The target is holo-[acyl-carrier-protein] synthase from an unclassified Bacillota bacterium: MTPGIGIDLVSITRIERIYRRYPRRFLNKLFSDPEKENFKQRNGSPASLAARFAAKEAVLKALGCGIGPAALHEVEIIAPRGHQPRVRLHGAALEIARRQKITTVALSMTHEPPFACAAAVVSAALPGIVEQPSGKNNF

The starting binder is a 117-residue nanobody: QVQLAESGGGLVQPGGSLRLSCSASGGFYGADSVGWYRQAPGKQRELVASIVLVPVSRTNYADSVKGRFTISRDNVEKRVYLEMNNLKPEDTAVYYCNAKIGSTAYWGQGTQVTVSS

Co-folded model of the target and the binder:
């Protein structure tokens, strides 16, 4: 299976302008409920907002589903403190990934004003991959 | 720092049902997977059921419990459940809740389930 690849580059100032003009509508389009709460608690910057927008677009492109089939809030970015960001899919994005048998989404995002950028790679599990046994002496 | 607490274990007759519950300090938001394992006396710990949450959610069951056990989560990601139906003596074990966040695994203390006449 050939991995899917997506990249997205966004203007931080354009994202900031849209957010200032339509704050509630923009966040509802962009974020799941937990993501909205996290953004508010962390006093999220325009650069962080743009990076997450780019990240979600990159993931959708990697799934091969451009604008329309799936909403940005269906690509949830999970970034607990001390851990690398991970992706959780919902709704139509989840169904598209299931049909493609995707098990892995790698995501990287960055910003260098005035731009934010993200890249995503999706892939299916390879046959014969075995999860490490857990629990024995690892208690 | 995450602490898991199991509840709902006990003594039940063959054919009976139990529902296990697990809570986590701070909830399960951000978990990559959650699940239930069990260990019977003299045996190795084995996976019973899991929910993989990232990137594509899916559930996994041990063959020995398929069709009888159901793993689920609540809507607010505070609890994980194992609904156990048609229990058999071979289901007797200590059941452990598990959560994985990144590369770190967290375990509960376990709850005893005993299926006996």
């Amino acid at each position: 299976m050939t991995p899917g690849i997506g990249i997205d580059l966004v203007s931080i100032t354009r994202i900031e302008r849209i957010y200032r003009r339509y704050p509630r509508r923009f966040l509802n389009k962009l974020f799941s409920d937990p993501e909205k709460e996290n953004f508010k608690q962390r006093n999220g910057s325009p650069a962080s907002l743009a990076a997450r927008f780019a990240a979600k677009e990159a993931v959708l492109k990697a799934l091969g589903c451009g604008i329309g089939p799936a909403a940005l809030h269906e690509v949830e970015i999970i970034a607990p403190r001390g851990h690398q960001p991970r992706v959780r899919l919902h709704g139509a994005a989840l169904e598209i990934a299931r049909r493609q048998k995707i098990t892995t989404v790698a995501l990287s995002m960055t910003h260098e004003p005035p731009f934010a950028c993200a890249a995503a790679v999706v892939s299916a599990a390879l046959p014969g991959i075995v999860e490490q046994p857990s629990g024995k002496n690892n208690f | 720092q995450v602490q898991l607490a199991e509840s709902g274990g006990g003594l039940v007759q063959p054919g009976g049902s139990l529902r296990l519950s697990c809570s986590a300090s701070g909830g399960f938001y951000g978990a990559d997977s959650v699940g239930w394992y069990r260990q019977a006396p003299g045996k190795q710990r084995e996976l019973v059921a899991s929910i993989v949450l990232v990137p594509v959610s899916r559930t996994n069951y041990a063959d020995s419990v398929k069709g009888r056990f159901t793993i689920s989560r609540d809507n607010v990601e505070k609890r994980v459940y194992l609904e156990m139906n048609n229990l058999k003596p071979e289901d007797t074990a200590v059941y452990y809740c598990n959560a994985k966040i990144g590369s770190t695994a967290y375990w509960g203390q376990g709850t005893q389930v005993t299926v006996s006449s």

The site centers on target strands carrying E76, I78, R86 through L89, and T103 through V105. Around them lie helix residues, including P34, L94 and R98, and loop residues, including P80 and H83. Numbering runs sequentially along each chain, with no antibody scheme. Every structure and binding outcome here is computed, not measured.

The first candidate carries P55→S in CDR2, and its predicted affinity rises relative to the starting design. Proline rests against the target's T103, T104 and V105 and makes a backbone hydrogen bond with L89. Serine keeps all but the T103 contact, pairs with the backbone of target V87, and hydrogen-bonds to the backbone of V105. It probably lets the loop fit the strands more closely. This becomes the running best.

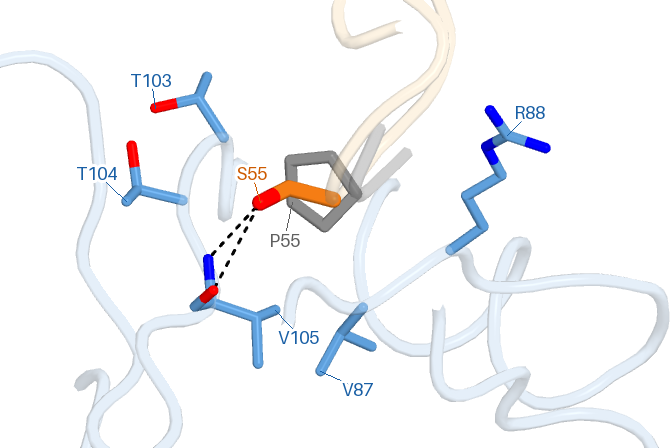
P55→S beside target V87, R88 and T103 through V105, with the old side chain gray, the new one orange and target residues blue. Only one of the repeated predictions is pictured each time, with dashes for its possible hydrogen bonds; the text follows the consensus of the predictions, so the two can differ.

Let's talk about G102→R in CDR3. It leaves predicted binding about the same. Glycine only grazes the target's H83 and R86, while arginine settles against H83. However, the pose shifts, and binder F28 and D32 lose contacts with target R88 and R86, respectively. Gains and losses may cancel, and the change is not kept.

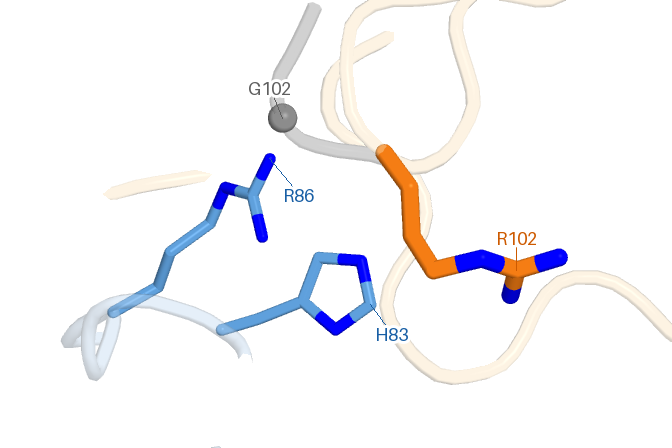
G102→R with target H83 and R86.

Grafting G102→L onto the running best improves its modelled grip. Leucine reaches both P80 and H83 on the target, whose rings plausibly make a good resting place for a nonpolar side chain. Elsewhere, binder S33 and R58 gain packing, although G30 loses a hydrogen bond. Leucine is carried forward.

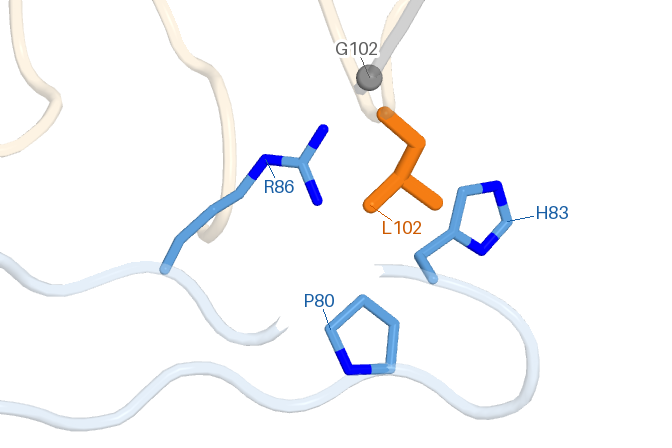
G102→L with target P80, H83 and R86.

With S55→A on the binder, predicted binding goes down. Alanine preserves the backbone pairing with target V87 and L89 and the packing against T104 and V105, but it has no hydroxyl to bond with the V105 backbone. This suggests that serine offers more than small size and freedom from proline's ring. Serine stays.

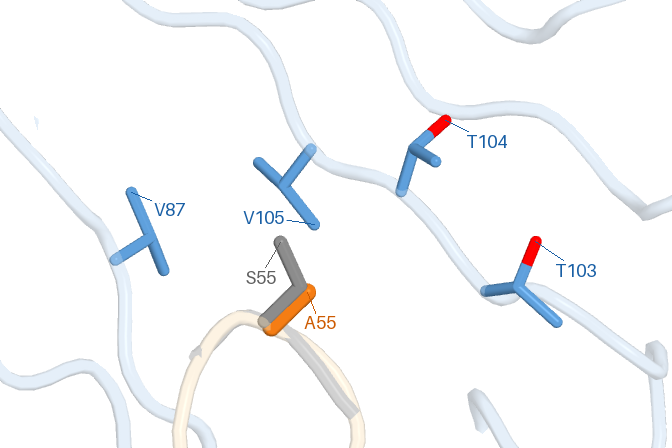
S55→A with target V87, T103, T104 and V105.

Next comes Y29→L in CDR1, and this candidate is predicted to fall far short of the running best. Tyrosine lies against the target's I78, whereas leucine finds no lasting contact. Being hydrophobic is apparently not enough here without the ring's reach and shape, so tyrosine is retained.

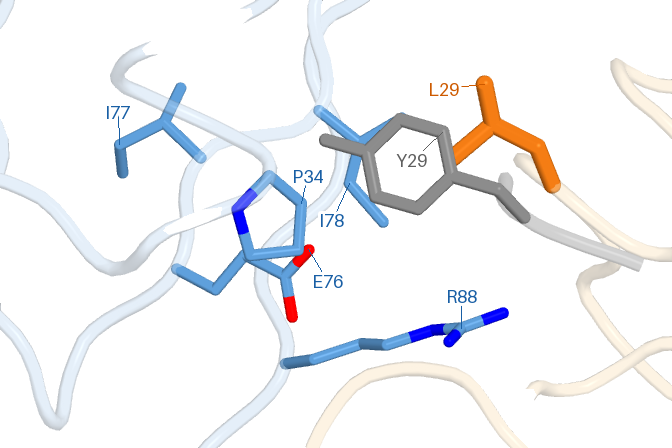
Y29→L with target P34, E76, I78 and R88.

Applied to the running best, L53→S in CDR2 strongly disfavors computed binding. Leucine hardly meets the target, just brushing R88, yet the serine variant cannot be placed with confidence. Direct contacts don't explain the drop. Leucine may support the loop's own shape, and it stays.

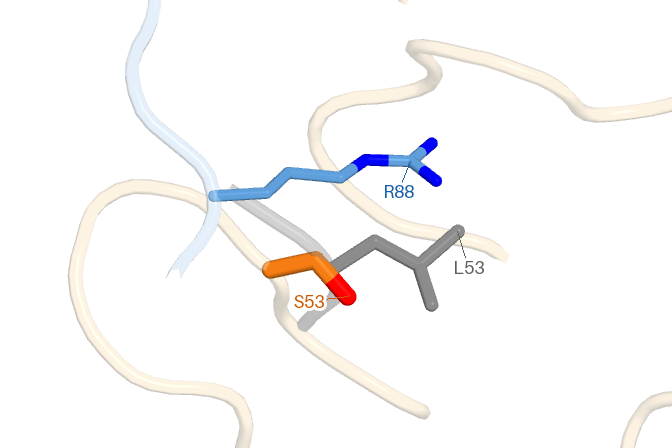
L53→S laid onto the earlier design's pose, near target R88.

The S103→D variant in CDR3 has higher predicted affinity than the running best. Serine hydrogen-bonds to the target's R86. Aspartate turns that into a salt bridge and adds a hydrogen bond to target H83, so a negative charge seems well matched to this patch. The change is kept.

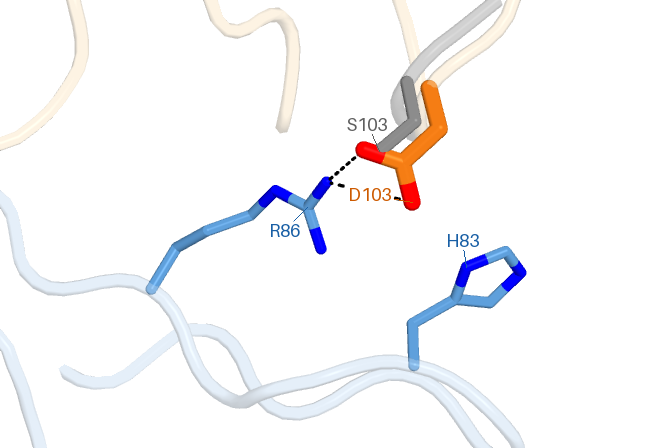
S103→D with target H83 and R86.

Now consider L53→P. It badly hurts predicted binding. As with serine, a marginal contact with target R88 gives way to a complex with no reliable pose. Two quite different replacements faring so poorly fits a structural role for the binder's L53, though that remains an inference. Proline is dropped.

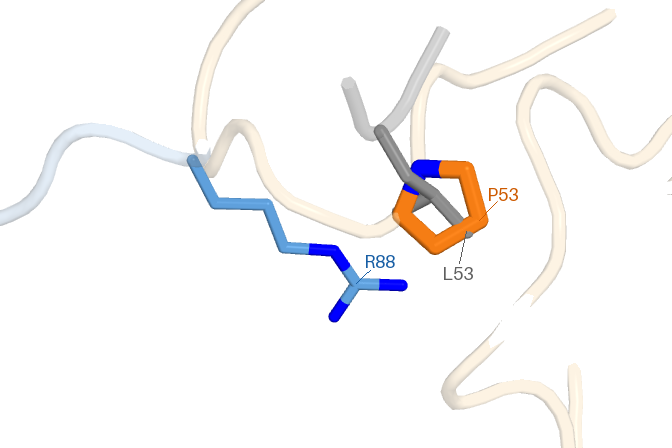
L53→P laid onto the earlier design's pose, near target R88.

Putting L102→D into the running best loosens its modelled grip. Aspartate still touches the target's H83 but gives up P80, and binder R58 loses its hydrogen bond to the backbone of target T103. Like arginine earlier, this charged residue covers only part of the surface that leucine does. Leucine remains.

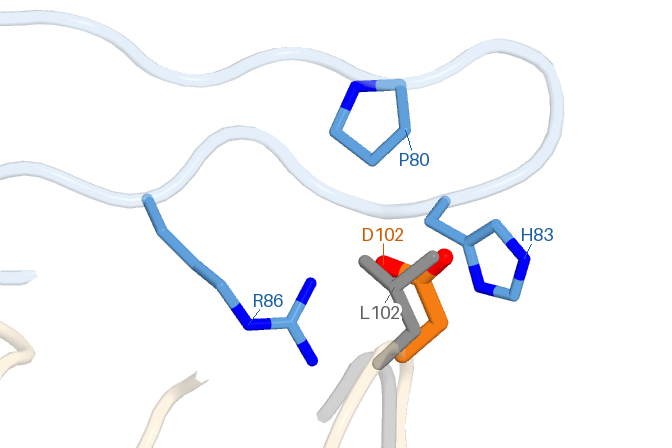
L102→D with target P80, H83 and R86.

With G30→P in the binder's CDR1, predicted binding goes up. Glycine sits at the fringe of target I78 and R88, while proline presses against I78. The binder's neighboring Y29 also gains contact with target R88, although its R58 loses a salt bridge to target E131. Proline adds nonpolar surface and may steady the loop. It joins the running best.

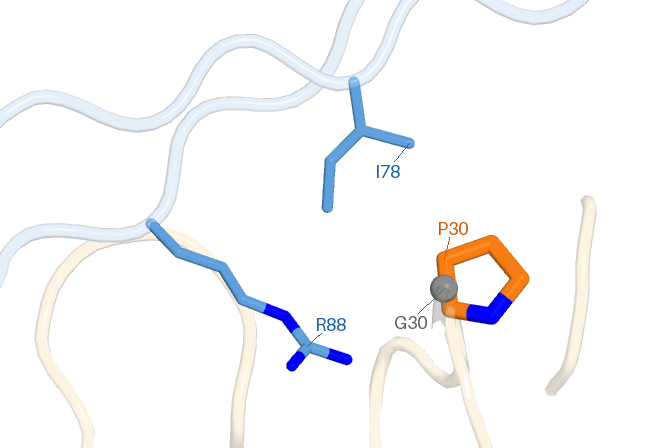
G30→P with target I78 and R88.

Assessed next is F28→W, also in CDR1, and the binder is expected to underperform the running best. Either ring only skims the target's R88. The losses lie elsewhere: binder Y29 stops packing against target E76 and R88, and binder E77 loses its salt bridge to R88. The larger ring may disturb its neighbors, and phenylalanine stays.

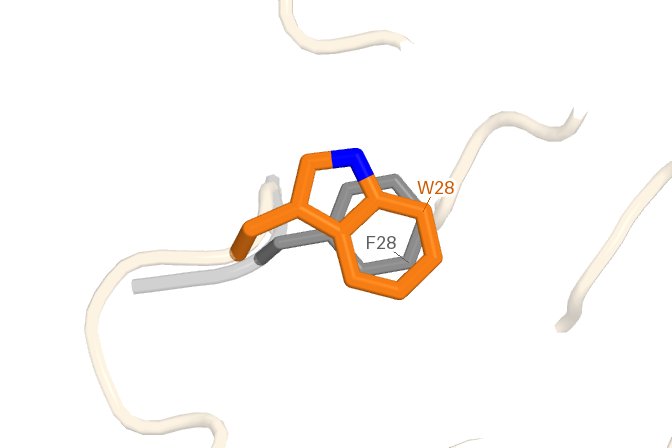
F28→W, with no target residue close enough to be drawn.

Applied to the running best, Y29→K disfavors predicted binding. By now tyrosine touches the target's P34, E76, I78 and R88 and hydrogen-bonds to E76. Lysine manages only a backbone hydrogen bond to R88, the pose shifts, and binder P30 comes away from target I78. As with leucine, the likely problem is the missing ring. Lysine is set aside.

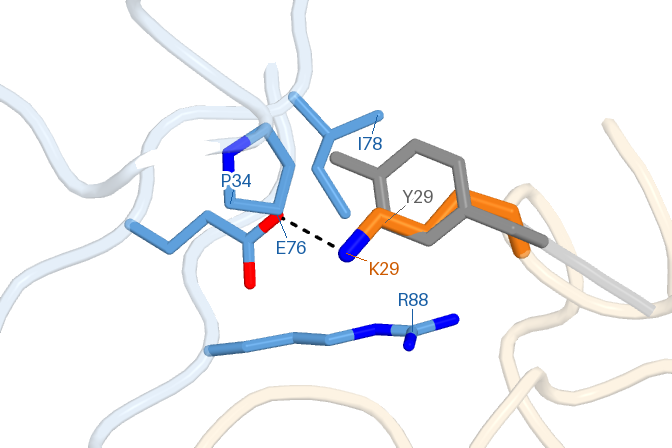
Y29→K with target P34, E76, I78 and R88.

The V56→M variant in CDR2 has far lower predicted affinity than the running best. Valine nestles among the target's L94, I102 and T103. Methionine trades I102 for A97 and R98, while binder S57 loses a hydrogen bond to target R98. The spot may need a compact, branched side chain, though the contacts alone don't explain so large a drop. Valine is retained.

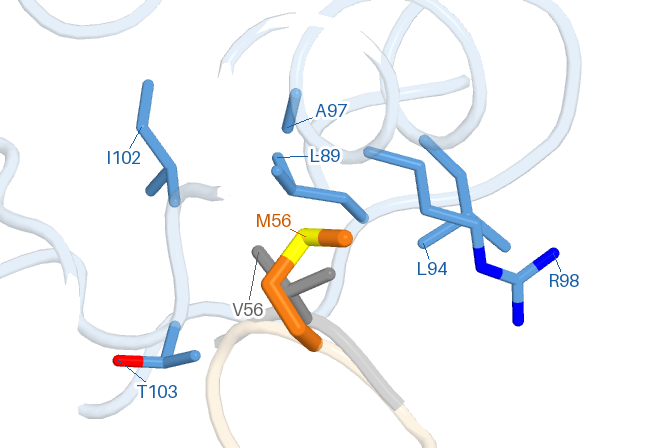
V56→M with target L94, A97, R98, I102 and T103.

Let's turn to L102→G, which restores the starting residue. It sharply hurts computed binding. Packing against target P80 and H83 dwindles to faint contact with H83 and R86, and the pose shifts. The binder's D103 also loses both its hydrogen bond and its salt bridge, suggesting that leucine helps hold its neighbor in place. Leucine stays.

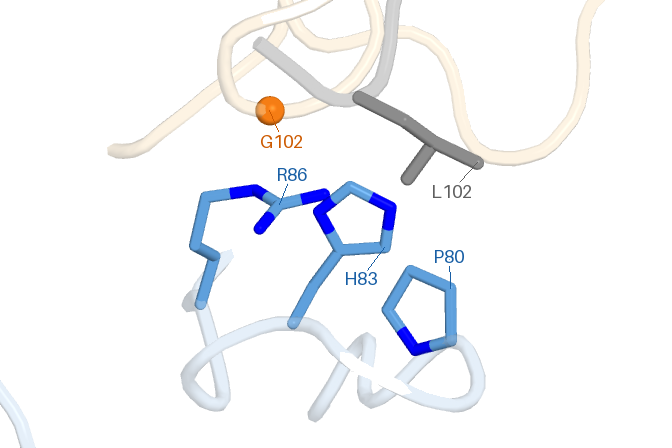
L102→G with target P80, H83 and R86.

Grafting S57→E onto the running best, in CDR2, tightens its predicted grip. Glutamate keeps the backbone hydrogen bond to target R98 but loses the one from serine's side chain, while binder R58 regains its salt bridge to target E131. A negative charge near R98 may help, but no salt bridge forms there, so the cause is uncertain. The change is kept.

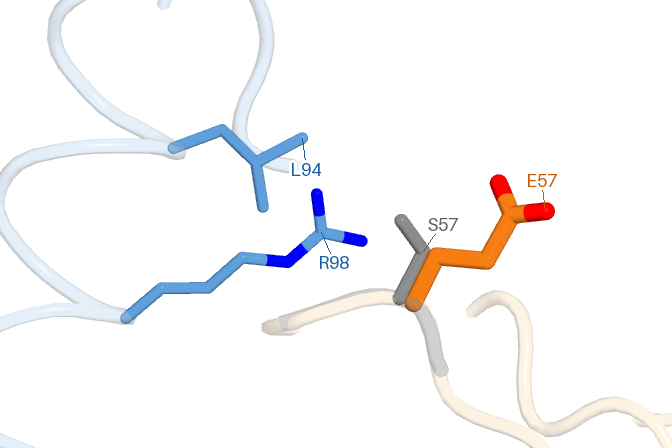
S57→E with target L94 and R98.

The best design overall combines G30→P + P55→S + S57→E + G102→L + S103→D. It has a confidently modelled interface and is predicted to bind far better than the start.

Its sequence is: QVQLAESGGGLVQPGGSLRLSCSASGGFYPADSVGWYRQAPGKQRELVASIVLVSVERTNYADSVKGRFTISRDNVEKRVYLEMNNLKPEDTAVYYCNAKILDTAYWGQGTQVTVSS

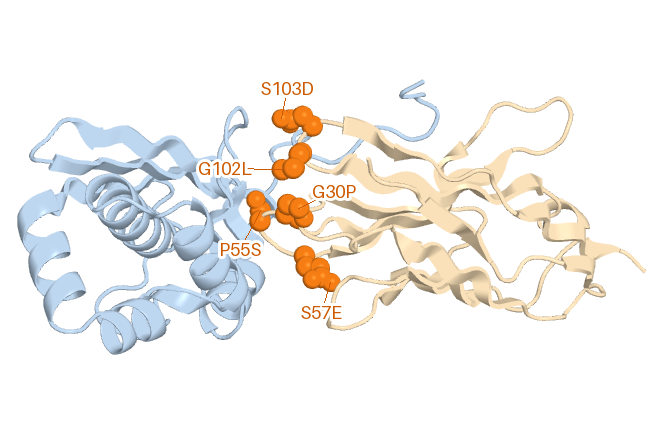
The whole final complex, with the target pale blue, the binder pale orange and side chains that differ from the start as orange spheres.

For this target, the predictions favor a binder that engages with all three loops. In CDR1, they favor tyrosine at 29 to cover the target's P34, I78 and R88 and hydrogen-bond to E76, with proline at 30 adding packing on I78. In CDR2, they favor serine at 55 to bond with the target's strand backbones, a compact valine at 56 against target L94 and I102, and glutamate at 57 near target R98. In CDR3, they favor a nonpolar leucine at 102 over target P80 and H83, followed by aspartate at 103. Acidic side chains appear to suit the target's strand arginines, with binder D32 and D103 meeting R86 and binder E77 meeting R88.

On the binder, the predictions argue against removing the ring at 29 or the hydroxyl at 55, enlarging F28 or V56, and putting glycine or a charge at 102. They also favor leaving the binder's L53 alone, even though it makes almost no contact with the target.